Substitutions in a nanobody against porphobilinogen deaminase

The target is porphobilinogen deaminase from Gammaproteobacteria, possibly a single domain of it.

Target sequence: MDDQRVRALLAPLNHHETATRIFCERAMNNRLQGGCQVPIGSYSELQGDQIWLRALVGEPDGSKMVRGEITGPAIDGEALGTQLAEQLLADGAKEILDELYGNA

Starting nanobody, numbered sequentially along the chain: QVQLVESGGGSVQAGGSLRLSCAASGNILSFQAVGWFRQAPGKEREGVAALNIRFGRTYYADSVKGRFTVSLDNAKNTVYLQMNSLKPEDTALYYCAAGKIIIESRPLDEKYYDYWGQGTQVTVSA

All structures and binding effects here are computed estimates that would need confirming by experiment.

The first mutant is Ser30Asn + Lys100His + Tyr112Phe. In the binder's CDR1, Ser30 grazes the target's Gln50 and Thr71. In CDR3, Lys100 makes a backbone hydrogen bond with Thr71, while Tyr112 lies against Gln87 and Asp91 of a target helix and hydrogen bonds to Asp91. The combination appears beneficial to predicted binding and becomes the best design so far. Asn30 rests on Gln50, His100 adds a second hydrogen bond to the Thr71 backbone, and Phe112 keeps only the Gln87 contact. A firmer hold on the target's strands may outweigh the lost bond to Asp91, but no single substitution can take the credit.

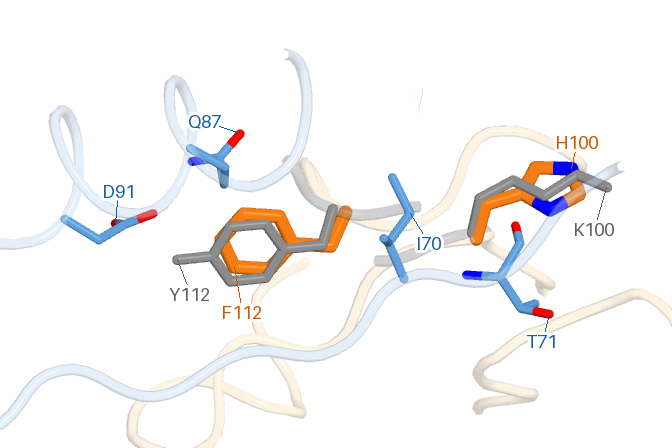
Lys100His and Tyr112Phe near the target's Thr71, Gln87 and Asp91, with old side chains gray, new ones orange and target residues blue. In every panel, a dashed line is a polar contact in that particular model; only those that persist from model to model count as bonds in the text.

Asn52Asp changes a CDR2 residue that hydrogen bonds to the target's Glu69. For this mutant, predicted binding deteriorates sharply, with no reliable placement on the target, and the substitution is dropped. Aspartate is about the size of asparagine, so the likely cause is chemistry: a hydrogen bond donor becomes a negative charge facing another.

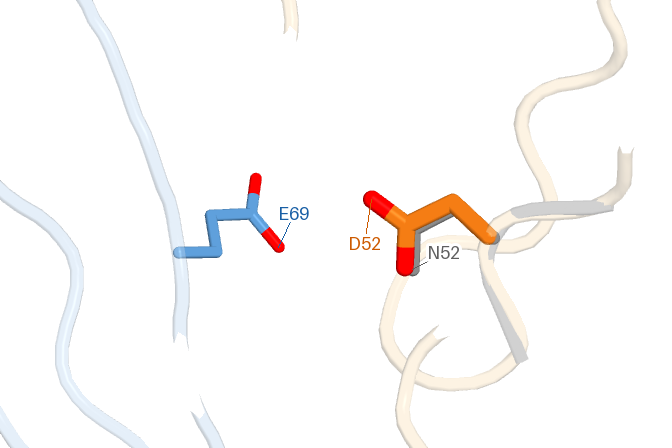
Asn52Asp overlaid on the earlier design's pose, beside the target's Glu69.

Asn30Ser + His100Lys + Ile102Asp restores two starting residues, at the contacts with the target's Gln50 and Thr71, and alters CDR3's Ile102, whose backbone pairs with that of Glu69. Modelling places it far below the best design so far, without a dependable pose, so it is set aside. Since the starting design accommodates Ser30 and Lys100, suspicion falls on Asp102, another acid near Glu69, though it is not tested alone.

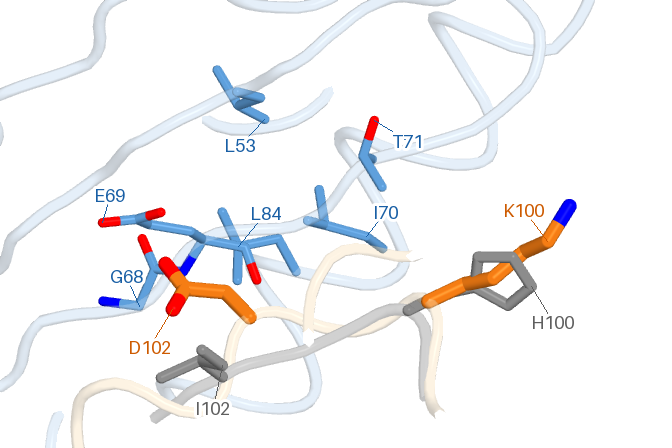
Ile102Asp and His100Lys overlaid on the earlier pose, near the target's Glu69, Ile70 and Thr71.

Next comes Arg54Trp + Ile101Gly + Ile103Leu. The binder's Arg54, in CDR2, forms a salt bridge with the target's Glu45, hydrogen bonds to Gln47 and leans on Trp52. In CDR3, Ile101 touches Ile70 and Gln83, and Ile103 touches Gln87 and Asp91. The expected effect is that binding gets much weaker, and with no trustworthy complex the mutant is discarded. Glycine may leave a cavity and loosen the loop, and tryptophan may fit poorly, but the effects cannot be separated.

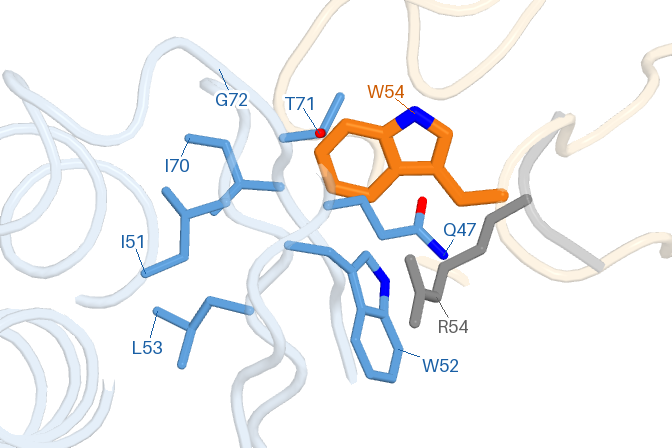
Arg54Trp overlaid on the earlier pose, near the target's Gln47, Trp52 and Thr71.

Phe112Ser replaces the CDR3 ring that lies against the target's Gln87. It appears highly detrimental to predicted binding, leaves the binder's position uncertain, and is not kept. Serine is probably too small to cover the helix there, and the ring may also help support the long CDR3 loop.

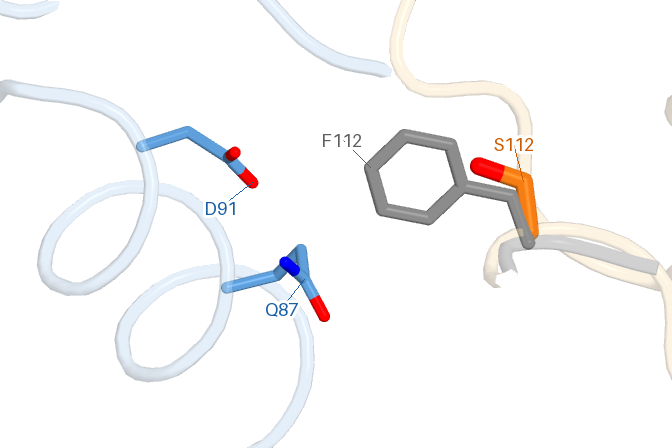
Phe112Ser overlaid on the earlier pose, beside the target's Gln87 and Asp91.

Ile101Glu alters the binder side chain that sits between the target's strand residue Ile70 and helix residue Gln83. Binding is predicted to deteriorate greatly, no convincing pose emerges, and Ile101 stays. A carboxylate pressed against Ile70 would shed water without gaining a charged partner, which suggests that this site suits a nonpolar residue.

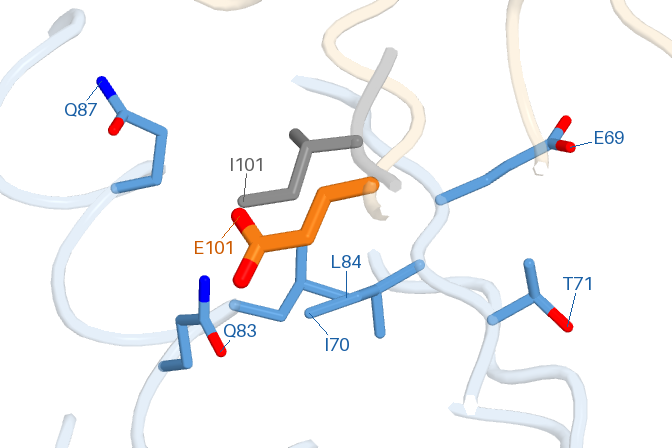
Ile101Glu overlaid on the earlier pose, near the target's Ile70, Gln83 and Leu84.

Asn52Arg + His100Glu + Ile101Tyr changes the binder's hydrogen bonding partners for the target's Glu69 and Thr71, along with its contact to Ile70 and Gln83. The calculation puts it well below the best design so far and finds no secure arrangement, so it is rejected. Arginine could in principle pair with Glu69, but both it and tyrosine may be too large for their sites, and Glu100 may add to the damage.

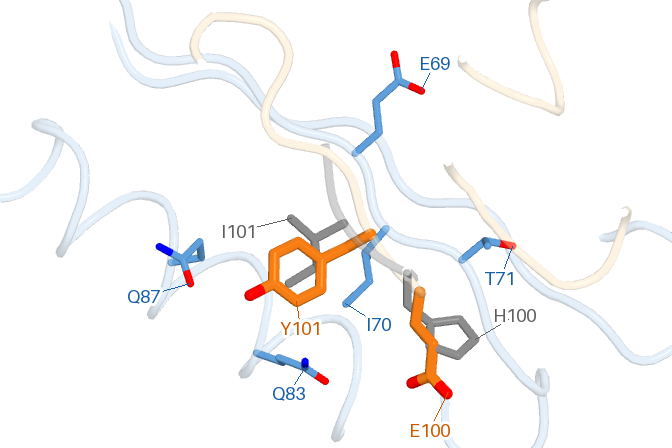
Ile101Tyr and His100Glu overlaid on the earlier pose, near the target's Ile70, Thr71 and Gln83.

Gln32Gly removes a CDR1 side chain that lies against the target's Glu69 and hydrogen bonds to it. The predicted effect is that binding gets neither stronger nor weaker, so Gln32 remains. Gly32 only brushes Thr71. The glutamine's bond apparently contributes little overall, perhaps because it merely replaces bonds that both partners would make with water.

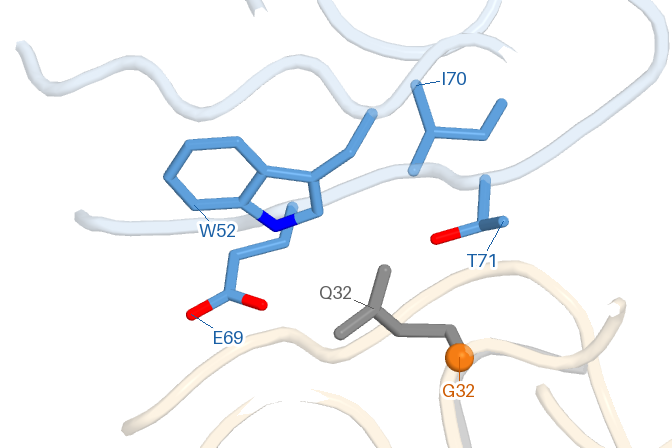
Gln32Gly beside the target's Trp52, Glu69, Ile70 and Thr71.

Ile102Asp + Ile103Tyr + Glu104Asp alters three consecutive CDR3 residues. Ile102 and Glu104 pair by their backbones with the target's Glu69 and Arg67, Glu104 also forms a salt bridge with Arg67, and Ile103 rests on Gln87 and Asp91. The set appears very harmful to modelled binding, gives no reliable complex, and is dropped. This stretch binds like an extra strand on the target's sheet. Aspartate favors that shape poorly, and tyrosine may crowd the helix, so several causes are plausible.

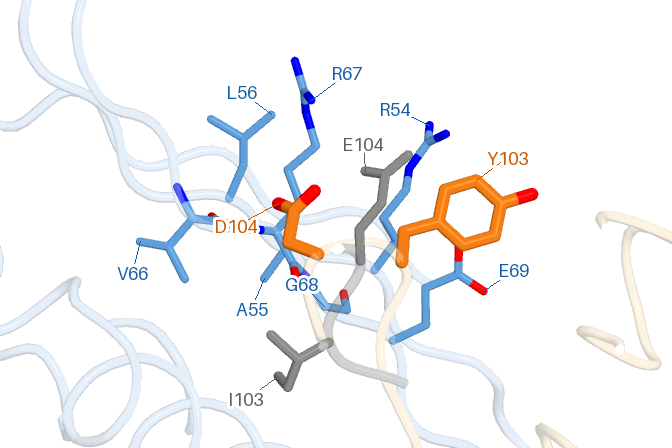
Ile103Tyr and Glu104Asp overlaid on the earlier pose, near the target's Arg67, Gly68 and Glu69.

Arg106His replaces the CDR3 residue that forms a salt bridge with the target's Asp91. Predicted binding deteriorates steeply, the pose becomes uncertain, and Arg106 is retained. Histidine is shorter and mostly uncharged, so it may offer Asp91 little, although this does not establish that the position needs a charge.

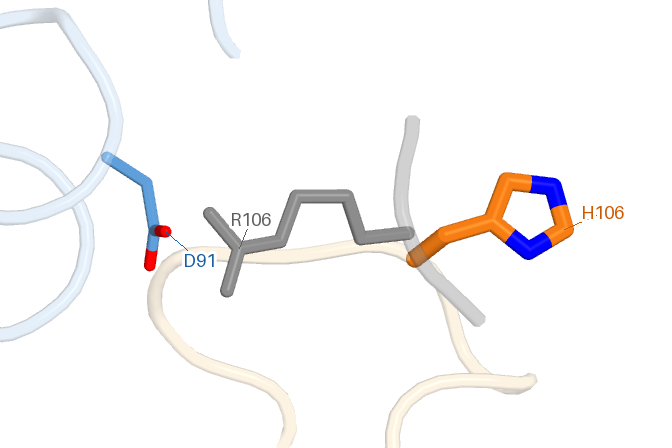
Arg106His overlaid on the earlier pose, beside the target's Asp91.

Gln32Leu returns to the CDR1 residue that touches and hydrogen bonds to the target's Glu69. Modelling places it above the best design so far, which it replaces. Leu32 gives up the hydrogen bond but spreads across Glu69, Ile70 and Thr71, and the binder's His100 now also leans on Thr71. Since glycine costs nothing here, the gain probably comes from added nonpolar contact. Even polar target residues have carbon surfaces that leucine can cover.

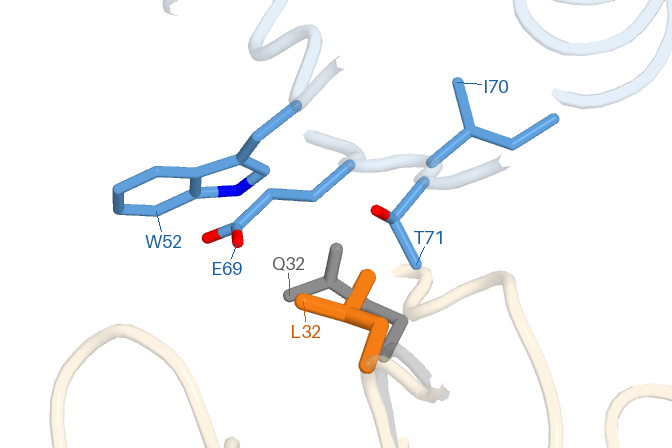
Gln32Leu beside the target's Trp52, Glu69, Ile70 and Thr71.

Leu32Asn + Asn52Arg + Phe112Asn changes that leucine's contact with the target's Glu69, Ile70 and Thr71, the CDR2 hydrogen bond to Glu69, and the ring on Gln87. Binding is expected to get far weaker, and the mutant, lacking a credible pose, is set aside. Losing the ring could be enough, as Phe112Ser suggests, but the other two substitutions may contribute.

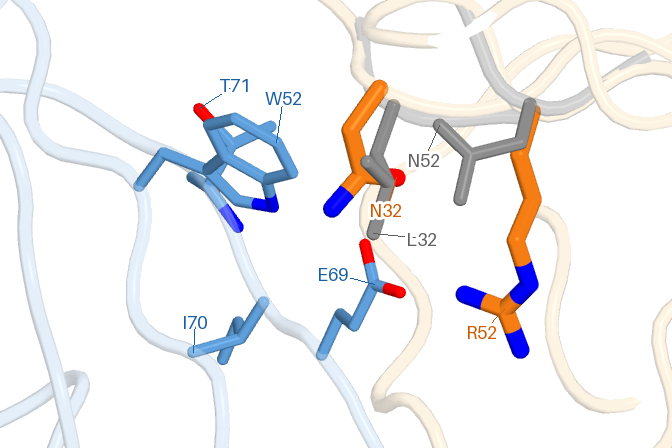
Leu32Asn and Asn52Arg overlaid on the earlier pose, near the target's Trp52, Glu69 and Thr71.

Phe55Ser shrinks a CDR2 residue that touches the target's Trp52, Arg54 and Glu69. It appears favorable for predicted binding and is carried forward into the best design so far. Ser55 touches only Trp52, but the binder's Leu32 now reaches Trp52 too, and its Glu104 no longer sits close to the like-charged Glu69. Removing the ring may let the binder settle into a better fit, so a side chain with many contacts is not necessarily a helpful one.

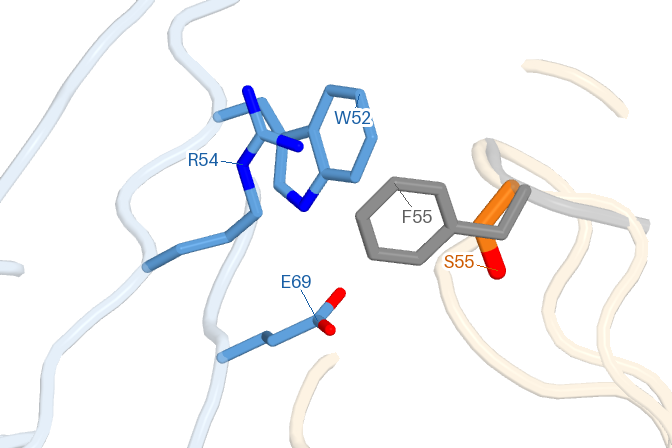
Phe55Ser beside the target's Trp52, Arg54 and Glu69.

In Leu32Glu + Arg54Lys + Ser55Thr, all three original residues touch the target's Trp52. Leu32 also covers Glu69, Ile70 and Thr71, and the binder's Arg54 at this stage hydrogen bonds to Gln47 and Thr71. Computed binding deteriorates severely, with no dependable placement, and none of the three is kept. An acid at position 32 beside Glu69 is the most plausible cause, though the two milder substitutions cannot be cleared.

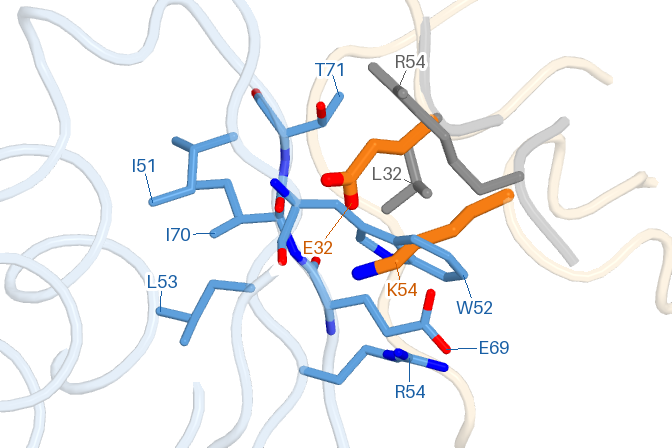
Leu32Glu and Arg54Lys overlaid on the earlier pose, near the target's Trp52, Glu69 and Thr71.

Ile102Ala trims the CDR3 residue whose backbone pairs with the target's Glu69. The prediction places it below the best design so far, so Ile102 stays. The backbone bond survives, and the binder's Glu104 and Lys111 gain salt bridges to Arg67 and Asp91, but Leu32 and Ser55 both lose touch with Trp52. Isoleucine's branched side chain favors a strand shape and may help hold the neighboring loops in position.

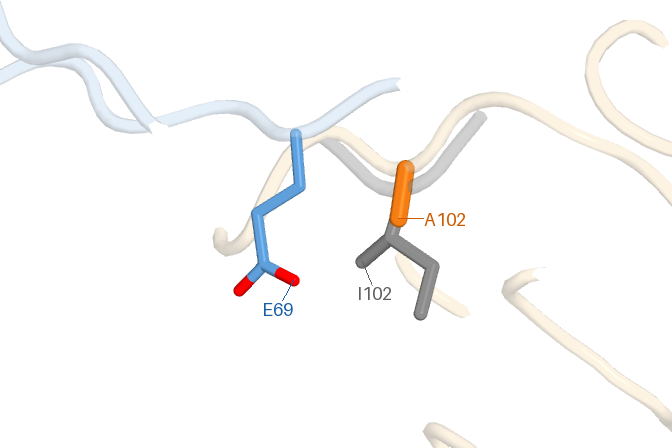
Ile102Ala beside the target's Glu69.

Leu32Phe enlarges the binder residue nestled among the target's Trp52, Glu69, Ile70 and Thr71. The predicted effect is that binding gets much weaker, no reliable pose is found, and leucine is retained. With glycine tolerated and leucine preferred, the site seems to have limited room, probably too little for a rigid ring.

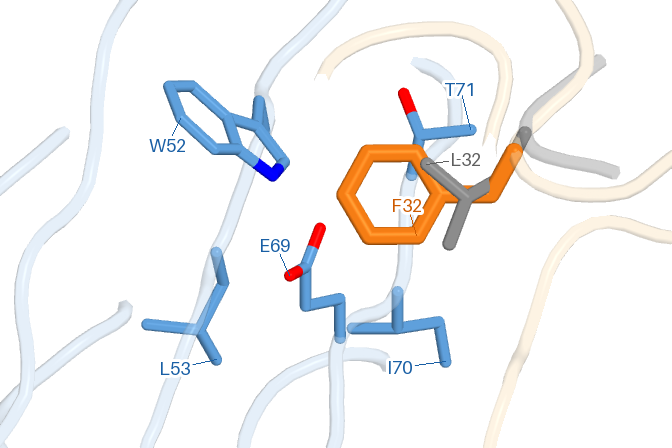
Leu32Phe beside the target's Trp52, Glu69, Ile70 and Thr71.

Arg106Phe revisits the binder's salt bridge to the target's Asp91. It appears inconsequential for predicted binding and is not adopted. Phe106 lies against Asp91 in place of the binder's Ile103, and Lys111 takes up a salt bridge to it, while Glu104 comes near Glu69 again. Lys111 may compensate for the missing charge. Arginine is therefore replaceable, and the contacts do not explain why histidine fares so much worse.

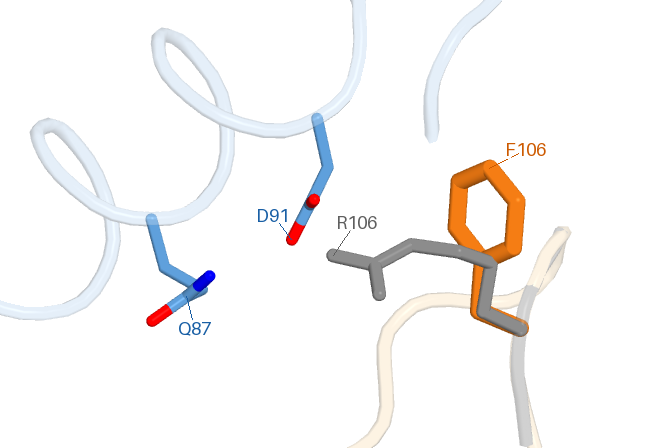
Arg106Phe beside the target's Gln87 and Asp91.

Ile102Ser puts a small polar residue at the binder's backbone pairing with the target's Glu69. Binding is predicted to deteriorate, and the substitution is dropped. The backbone bond again holds, Ile101 gains contacts with Leu84 and Gln87, and Glu104 forms a salt bridge with Arg67, but Leu32 loses Trp52 and Ile70. The resemblance to the alanine mutant suggests that Ile102 indirectly keeps CDR1 seated.

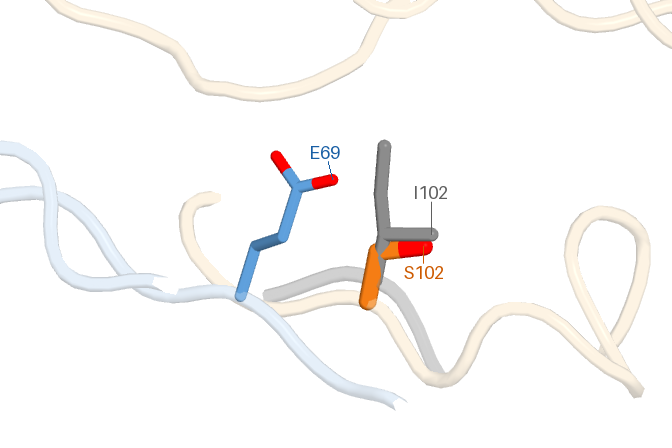
Ile102Ser beside the target's Glu69.

Arg54Tyr changes the binder residue that hydrogen bonds to the target's Gln47 and Thr71 and leans on Trp52. Modelling places it about level with the best design so far, so arginine stays. Tyr54 lies against Gln47 and Trp52 and keeps a hydrogen bond to Thr71. A flat group with a hydrogen bond donor seems sufficient here, even without positive charge.

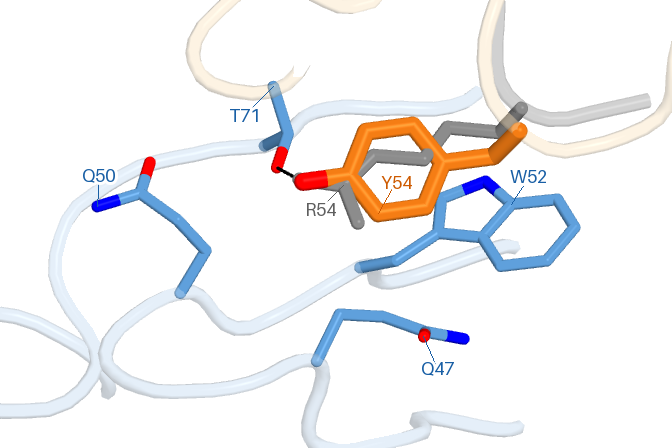
Arg54Tyr beside the target's Gln47, Trp52 and Thr71.

The best design overall carries Ser30Asn + Gln32Leu + Phe55Ser + Lys100His + Tyr112Phe. It is predicted to bind far better than the starting nanobody, and its interface is modelled with confidence.

Final sequence: QVQLVESGGGSVQAGGSLRLSCAASGNILNFLAVGWFRQAPGKEREGVAALNIRSGRTYYADSVKGRFTVSLDNAKNTVYLQMNSLKPEDTALYYCAAGHIIIESRPLDEKFYDYWGQGTQVTVSA

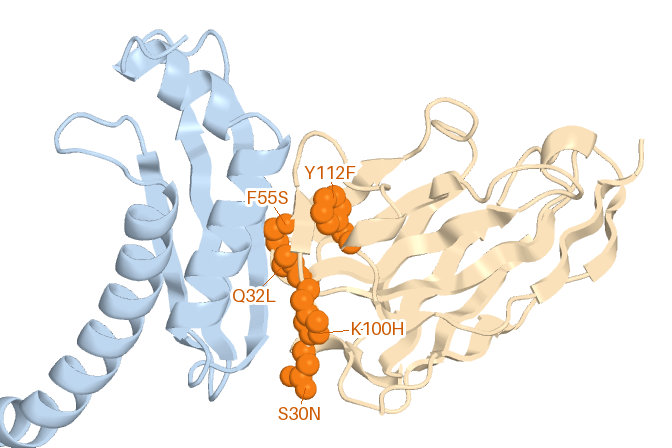
The whole final complex, with the target pale blue, the binder pale orange and side chains that differ from the start as orange spheres.

The predictions favor a binder whose CDR3 runs alongside the target's strand, with the backbones of positions 100, 102 and 104 bonded to Thr71, Glu69 and Arg67. The best design has histidine and glutamate at the ends of this stretch, and isoleucine is preferred in the middle. Toward the target's helix, the predictions favor nonpolar Ile101 and a ring at 112, with Ile103 retained, though never varied alone. Arginine or phenylalanine serves at 106, opposite Asp91.

Around the target's Trp52 and Glu69, the preferred binder residues are a medium-sized nonpolar leucine at 32, a neutral hydrogen bond donor at 52, arginine or tyrosine at 54, and a small serine at 55. The models argue against new acids near Glu69 or Ile70, a phenylalanine at 32, histidine at 106, and small side chains at 102 or 112. Throughout, close fit seems to count for more than additional salt bridges.